User: The target is a PAS domain-containing protein from Minwuia: MSDPLHPETGQPLLSDVNRALRDHWLTLRGEGPGLPSWDAFDPVAVPRLLPYLVVVEVVGDPPVIRYRLVGTFITELAGRDATGRTLDAALYGDRLEAMIWTFRRCAEKAVPLATLGSVHFAEKEWVTAEHIFLPFAWGLNADRAGIVLSGLDVLAGDQRLAGRSRDVELILVWRK

The starting minibinder is: MRRDDEELDEYIEEVVRWLKRFFPDKLEERGLSDEELIEILRKAYKIRDISKREILRYIRERR

The two are predicted to dock like this:
């Protein structure tokens, strides 16, 4: 399950929400080489972004992905509150393996990722969404991020069809 | 638009409940009253955020 990383040729983020999340993550990280601590995340500093958040814990060996919190926009989009559940097929259908892989890769590589593709909450495959995945230091495992902060935004209009399969997920790796 | 103002107030109330549920310690550190928090959220949210909720309702209701 190897996927090439294109840090300097990656597709730009299309969502203003996800760009703001990336910028905030960079601010929290600062100039150092490590991950920002989850304890430094202050939701009152980013009130506009809160509805679009998905925060997961990455626990155990092999890692299990469990929802820590889900923003109000995401709950409304999915039609259910996933807080406290593990990722499973009931919520993601045929995208479950890709979502698990993306969260794990973000945590293990400790680098931001982004994807573009169909929404996998509930039965809304006709909706195109952009996800960003931002790793944070949390917990006892020093070899990976313990929390991944993800943003999910739906794209207005049909901006996703230029020369691509409609179900192709794009992995964008943000590197400095 | 009167309806947009009512929806914004409802949305802000929902976000306040969400913050109290998931970040009670951060709210305590800040020492914010409910009125102060509502004001922060009101200044941050735009009519565009309401419009995204309308798009989301359309998506959710469509099969």
């Amino acid at each position: 399950m190897s996927d090439p990383l294109h840090p300097e040729t990656g597709q730009p983020l299309l969502s203003d929400v996800n760009r703001a999340l990336r910028d905030h993550w960079l601010t929290l990280r600062g100039e150092g080489p490590g991950l920002p601590s989850w304890d430094a995340f202050d939701p009152v500093a980013v009130p506009r972004l809160l509805p679009y958040l998905v925060v997961v814990e990455v626990v155990g060996d092999p890692p299990v992905i469990r929802y820590r919190l889900v923003g109000t926009f995401i709950t409304e989009l999915a039609g259910r509150d996933a807080t406290g559940r593990t990722l499973d097929a009931a919520l993601y259908g045929d995208r479950l393996e890709a979502m698990i892989w993306t969260f794990r890769r973000c945590a293990e590589k400790a680098v931001p990722l982004a994807t573009l593709g169909s929404v996998h909450f509930a039965e809304k495959e006709w909706v195109t969404a952009e996800h960003i995945f931002l790793p944070f230091a949390w917990g006892l495992n020093a070899d990976r991020a313990g929390i991944v902060l993800s943003g999910l935004d739906v794209l207005a209009g049909d901006q996703r069809l230029a020369g691509r399969s409609r179900d192709v997920e794009l992995i964008l790796v943000w590197r400095k | 638009m009167r309806r947009d103002d009512e929806e914004l107030d409802e949305y802000i109330e929902e976000v306040v409940r969400w913050l109290k549920r998931f970040f009670p310690d951060k709210l305590e550190e800040r020492g914010l009253s409910d009125e102060e928090l509502i004001e922060i959220l009101r200044k941050a949210y735009k009519i565009r955020d309401i419009s995204k909720r309308e798009i989301l309702r359309y998506i959710r209701e469509r099969r």

How does it sit on the target?

Expert: All structures and effects on binding discussed here are computed, not measured. Binder Trp18, Leu19, Phe22 and Phe23, on and just after helix 1, cover a hydrophobic patch around target Pro43, Leu50 and Leu69. Binder Arg21 and Arg30 flank it, forming salt bridges with target Asp81 and Asp42. Binder Ala44 and Tyr45 meet target Pro47 and Arg48. On binder helix 4, Lys52 pairs with target Asp153, and Leu56 rests against target Phe73, Glu76 and Leu77.

User: What does R21K/F23V/K52E/R57K do?

Expert: Predicted affinity decreases sharply, and no reliable pose emerges. Valine probably cannot fill the space binder Phe23 occupies among target Trp38, Phe41, Pro43 and Leu69, and binder Glu52 could repel target Asp153. Neither effect is isolated here.

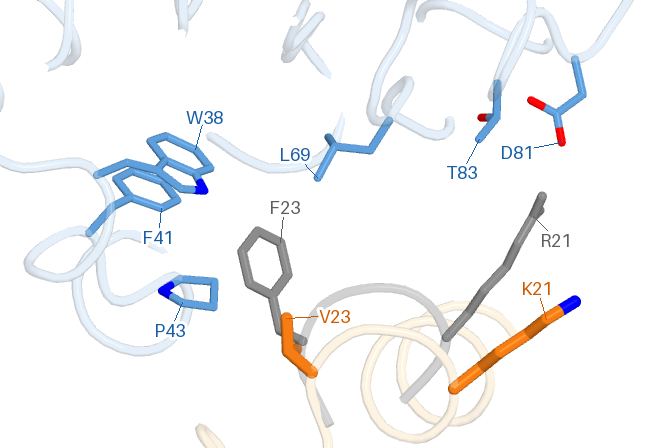
F23V/R21K overlaid on the earlier pose, with old side chains gray, new ones orange, and target residues, including Trp38, Phe41 and Asp81, blue. The close-ups each come from a single predicted structure, whose polar contacts are dashed; the description keeps to bonds found in a majority of the models.

User: And Y11L/R48E/R53Y/I59Y?

Expert: Predicted affinity increases, and this becomes the working design. Binder Arg53 only grazes target Glu76, whereas its tyrosine replacement lies against target Pro51, Thr72 and Phe73, hydrogen-bonding to the latter two. R48E gives up a salt bridge to target Asp16 but removes a positive charge beside target Arg48. Binder Arg57 also gains a bridge to target Glu76. Together, these changes may outweigh the packing lost at binder positions 11 and 59.

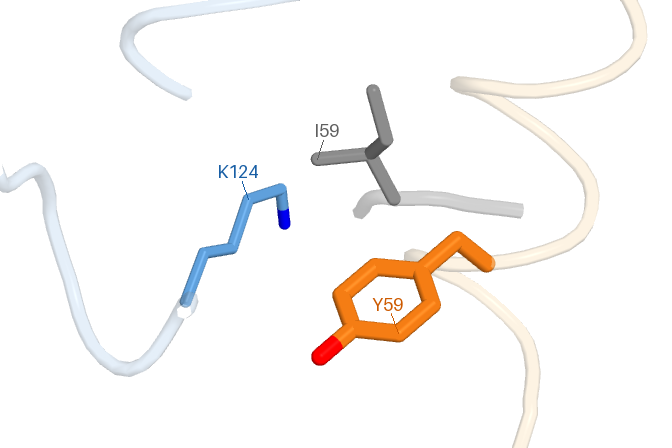
I59Y near target Lys124, with the old binder overlaid on the new pose.

User: How does R30K compare?

Expert: Predicted affinity is essentially unchanged, so the working design keeps Arg30. Lysine makes the same salt bridge to target Asp42 and contact with target Val44, suggesting that either long, positive side chain serves.

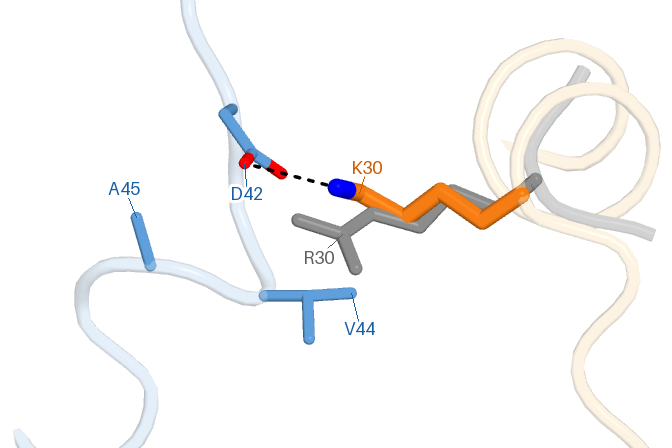
R30K beside target Asp42, Val44 and Ala45.

User: What about L56I?

Expert: This replacement increases predicted affinity and joins the working design. Both side chains touch target Phe73, Glu76 and Leu77, so isoleucine's different branching may simply seat the binder better. Contacts adjust elsewhere, including a new salt bridge from binder Lys46 to target Asp16.

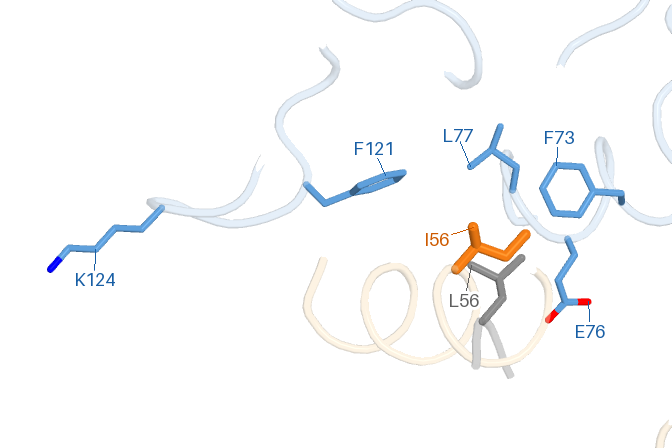
L56I among target Phe73, Glu76 and Leu77.

User: What happens with L19I/R21H/R30V/I56Y?

Expert: There is a large decrease in predicted affinity. The binder sits differently, without its salt bridges to target Asp81 and Asp42, and binder Tyr56 finds no lasting contact. The ring may be too bulky for isoleucine's site, though the other replacements could contribute.

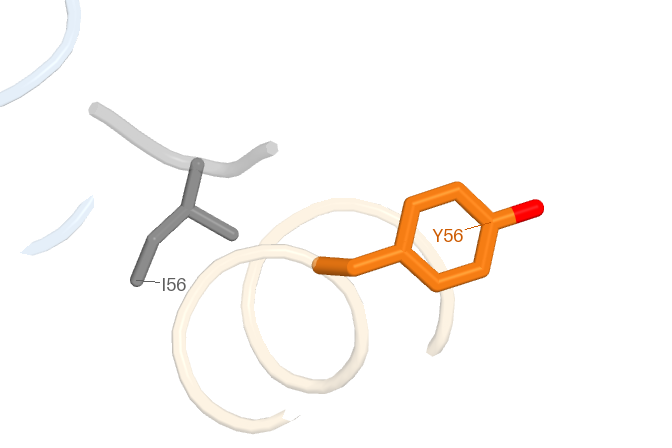
I56Y, with the old binder overlaid on the new pose.

User: How does D9E/E10L/Y45F/S51R fare?

Expert: Predicted affinity increases, and all four enter the working design. Binder Phe45 retains tyrosine's packing against target Arg48 and Pro51 but drops the hydrogen bond to target Pro47's backbone. The other three positions have no persistent target contact before or after. Binder Leu32 gains contact with target Val44, while binder Lys46 loses its salt bridge. These contacts do not clearly explain the gain.

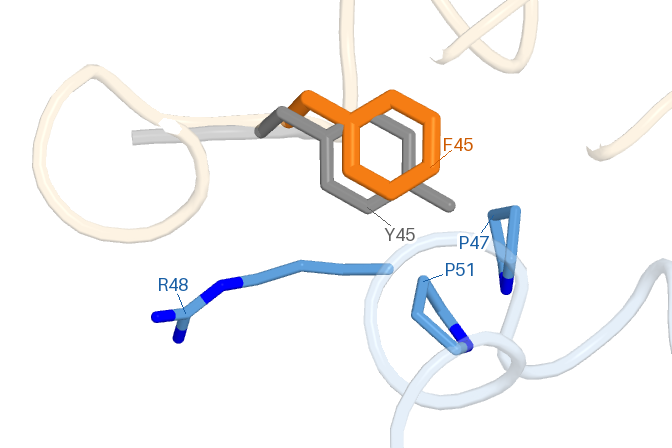
Y45F beside target Pro47, Arg48 and Pro51.

User: What about L19F/R30K/R60Q/R63M?

Expert: Predicted affinity decreases greatly. Binder Gln60 loses arginine's salt bridge and backbone hydrogen bond to target Glu76, and binder Met63 leaves target Phe121. Binder Phe19 still reaches the hydrophobic patch, and R30K alone is neutral in an earlier design. The C-terminal losses are therefore plausible causes, although the larger ring might also fit poorly.

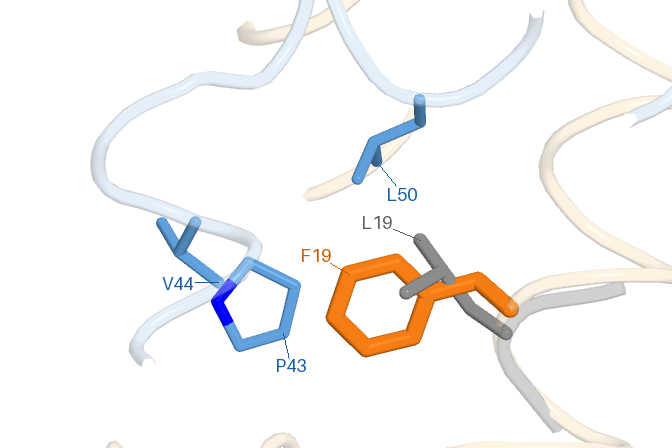
L19F against target Pro43, Val44 and Leu50.

User: And F22N alone?

Expert: Predicted affinity stays about level, and the working design retains Phe22. Asparagine keeps contact with target Leu69 but not Thr83, and binder Arg21 loses its bridge to target Asp81. Apparently neither the ring nor that bridge is essential.

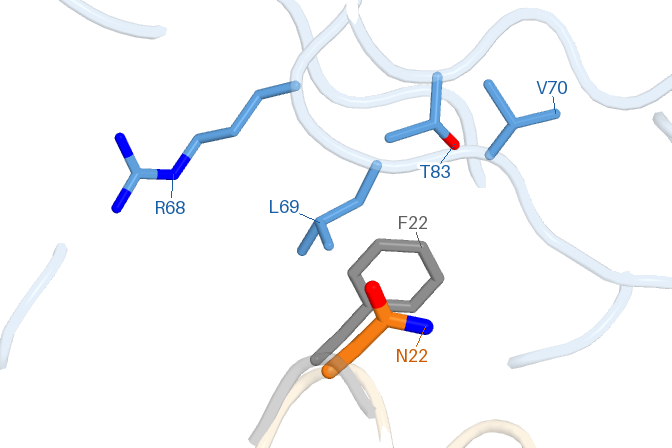
F22N near target Leu69 and Thr83.

User: What does L32M/F45K/E48R/D49A do?

Expert: It decreases predicted affinity steeply. In the working design, binder Asp49 forms a salt bridge with target Arg48 and a hydrogen bond with target Tyr52; alanine can make neither. Packing also fades at binder positions 32 and 45, and the added positive charges probably suit target Arg48 poorly. The pose shifts, and binder Trp18 loses its hydrogen bond to target Val70's backbone.

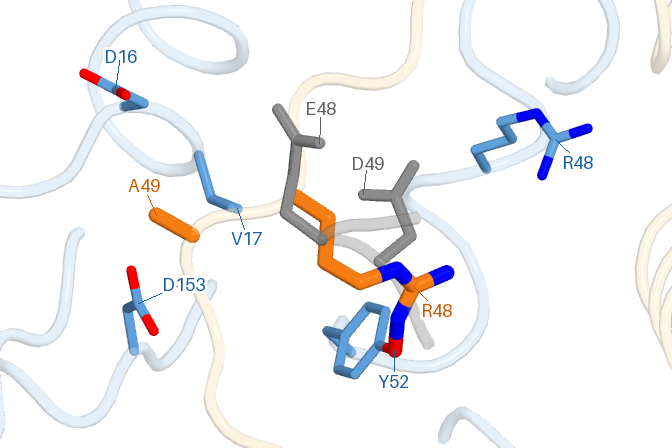
D49A/E48R near target Val17, Arg48 and Tyr52, with the old binder overlaid on the new pose.

User: How about L19V/F22D/K46D/R60Q?

Expert: A large decrease in predicted affinity results. The shorter binder Val19 only brushes target Pro43 and misses target Leu50. Neither new aspartate holds a target contact, and binder Gln60 again loses the bonds to target Glu76. Thinner hydrophobic packing and lost polar bonds probably add up.

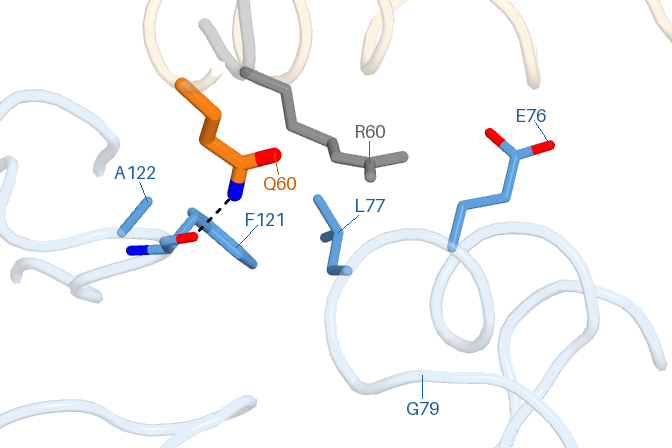
R60Q near target Glu76 and Leu77.

User: What comes of F22N/F45L/Y53F/Y59H?

Expert: Predicted affinity decreases markedly. Without the hydroxyl, binder Phe53 loses the hydrogen bonds to target Thr72 and Phe73 and lies toward target Tyr52 and Val154. Binder Tyr59, which in the working design now touches target Phe121, Glu125 and Val127, gives way to a histidine that holds none of them. Binder Leu45 makes only glancing contact. Since F22N alone is neutral, these three are the likelier causes.

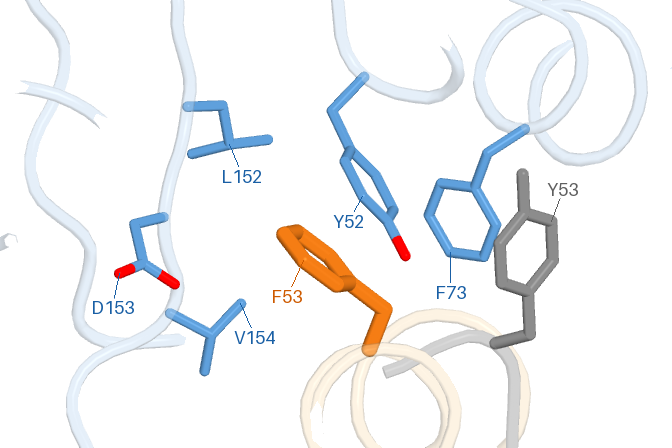
Y53F near target Tyr52, Phe73 and Val154, with the old binder overlaid on the new pose.

User: And F22W/F45W/I56L/R62A?

Expert: Predicted affinity decreases. Binder Trp22 touches target Thr83 but loses target Leu69, binder Trp45 keeps phenylalanine's partners, and R62A removes only a marginal contact. I56L reverses an earlier gain and may contribute, even though leucine still packs at that site.

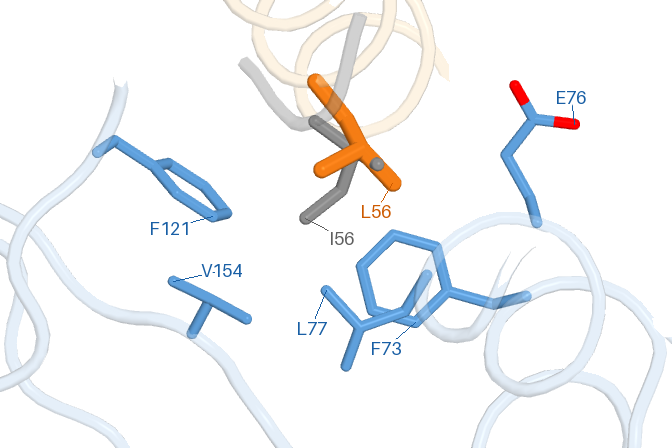
I56L among target Phe73, Glu76, Leu77 and Phe121.

User: What is the effect of K26R/K52R/I56K/R63Y?

Expert: This design shows a steep decrease in predicted affinity. Binder Lys56 leaves target Phe73 and Leu77, plausibly because burying a charge there is costly, and binder Arg52 lacks lysine's bridge to target Asp153. The binder adopts another pose, where its Arg26 keeps the backbone bonds to target Asp39 and Phe41. New backbone bonds from binder Tyr63 around target Val154 evidently do not compensate.

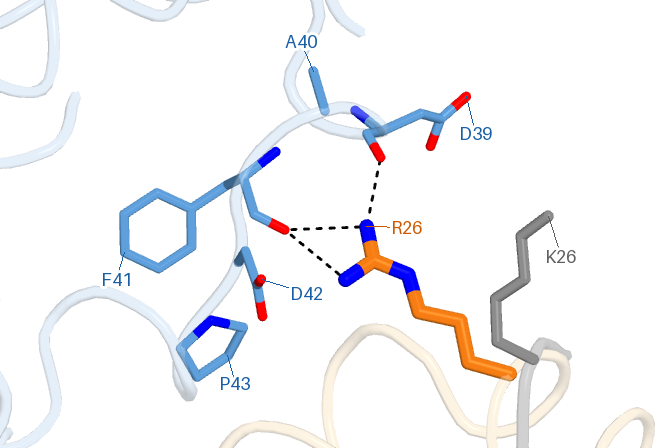
K26R near target Asp39 and Phe41, with the old binder overlaid on the new pose.

User: How does R21Q/R30N/A44L/R63M do?

Expert: Predicted affinity decreases substantially. The binder docks differently, losing the salt bridges to target Asp81 and Asp42 and the contact between its last residue and target Phe121. Binder Ala44 sits against target Pro47 and Arg48, where leucine may be too large to fit.

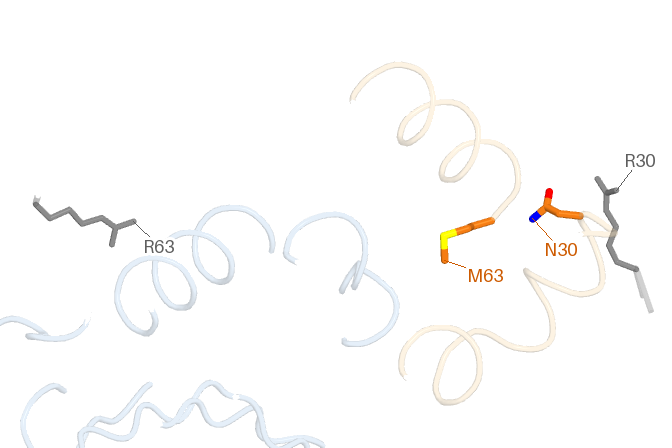
R63M/R30N, with the old binder overlaid on the new pose.

User: What about F23N/E48D/I55K/Y59Q?

Expert: The decrease in predicted affinity is large, and the binder cannot be placed with confidence. Binder positions 48 and 55 have little target contact to lose, so removing the rings of binder Phe23 and Tyr59, which cover separate patches, is the likelier explanation.

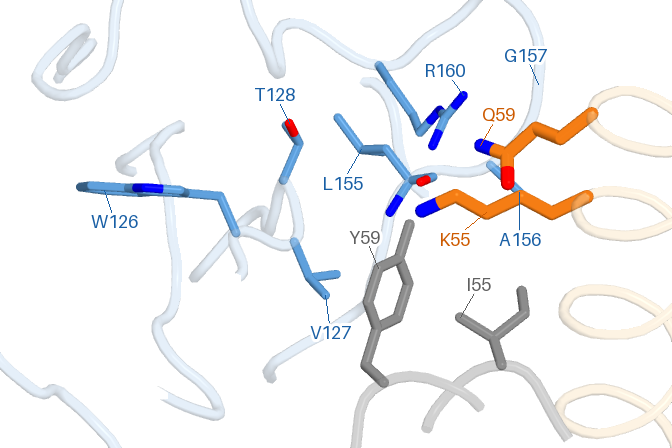
Y59Q/I55K overlaid on the earlier pose, near target Trp126, Val127 and Ala156.

User: And Y53R alone?

Expert: Predicted affinity holds roughly steady, and Tyr53 stays in the working design. Arginine also hydrogen-bonds to target Thr72 and lies against target Phe73, while adding a salt bridge to target Glu76. This cautions against crediting tyrosine alone for the earlier gain involving R53Y.

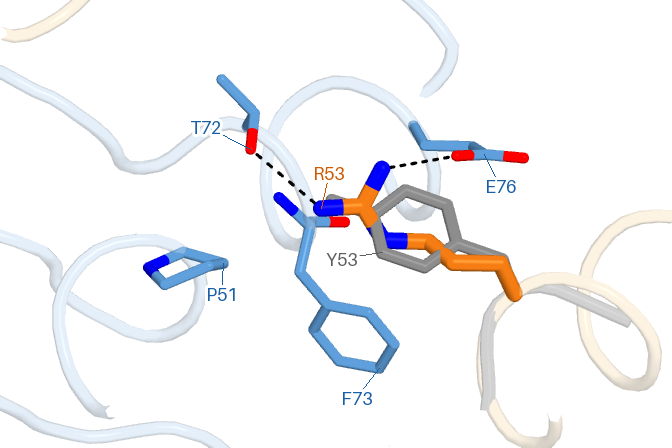
Y53R beside target Thr72, Phe73 and Glu76.

User: What happens with W18I/F22Y/I56F/R63I?

Expert: Predicted affinity decreases strongly. Binder Trp18 spans target Leu50 and Leu69 through Thr72, whereas isoleucine reaches only target Leu50. Binder Tyr22 takes over the hydrogen bond to target Val70's backbone, but probably cannot replace that broad packing. Binder Phe56 also leaves its site for the area around target Tyr52, and binder position 63 trades target Phe121 for Leu77.

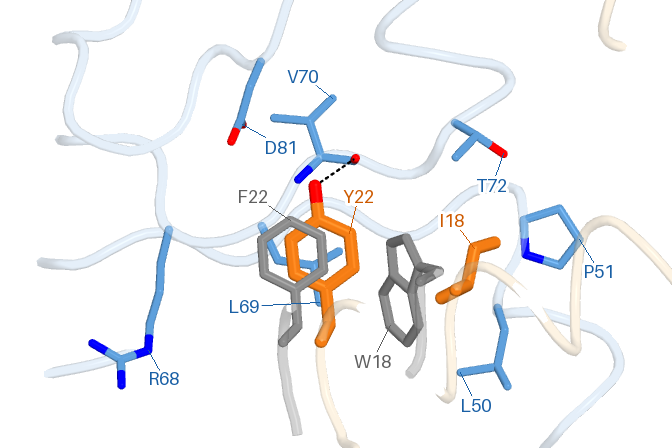
W18I/F22Y near target Leu50, Leu69, Val70 and Thr72.

User: How does L11A/K26R/Y53H/R63Y compare?

Expert: Predicted affinity decreases by a wide margin, with no dependable pose to interpret. Histidine may fail to reproduce binder Tyr53's contacts with target Thr72, Phe73 and Glu76. K26R and R63Y also occur together in another design with a large predicted loss, so the cause remains unresolved.

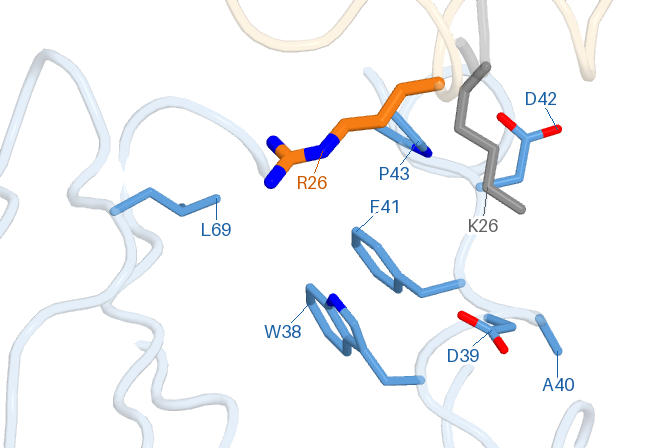
K26R overlaid on the earlier pose, near target Asp39, Phe41 and Pro43.

User: Which design is best overall?

Expert: The working design carrying D9E/E10L/Y11L/Y45F/R48E/S51R/R53Y/L56I/I59Y has far higher predicted affinity than the start, and a confidently modelled interface.

Its sequence is: MRRDDEELELLIEEVVRWLKRFFPDKLEERGLSDEELIEILRKAFKIEDIRKYEIIRYYRERR

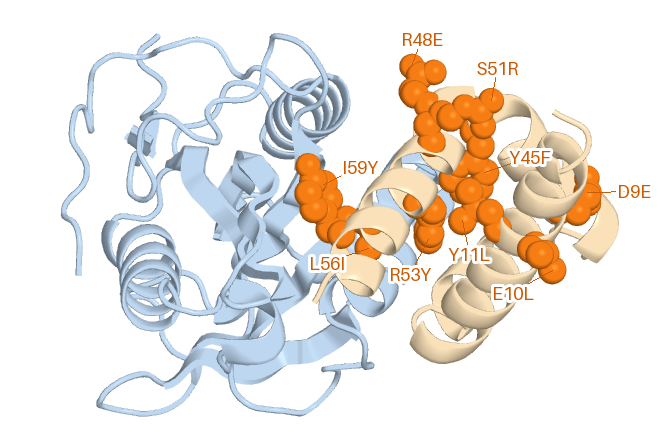
The whole final complex, with the target pale blue, the binder pale orange, and side chains that differ from the start as orange spheres.

User: What does this target want from a binder?

Expert: The predictions favor two hydrophobic contact areas with polar bonds around them, though most positions are judged only from grouped replacements. In one, binder Trp18, Leu19 and Phe23 supply large nonpolar surfaces against target Pro43, Leu50 and Leu69, while binder position 22 tolerates asparagine. In the other, around target Phe73 and Leu77, binder position 56 does better with isoleucine than leucine, the only gain isolated to one replacement. Binder position 53 suits tyrosine or arginine, which both pack and hydrogen-bond, and binder Tyr59 extends the interface to target Phe121 and Val127.

Between these areas, the predictions favor a small binder Ala44, an aromatic Phe45 and an acidic Asp49 facing target Arg48. Positive side chains at binder positions 30, 52 and 60 complement target Asp42, Asp153 and Glu76, respectively.

Designs with lower predicted affinity suggest what to avoid: shrinking the hydrophobic anchors, putting a ring or charge at binder position 56, stripping away those salt bridges, and adding positive charge near target Arg48.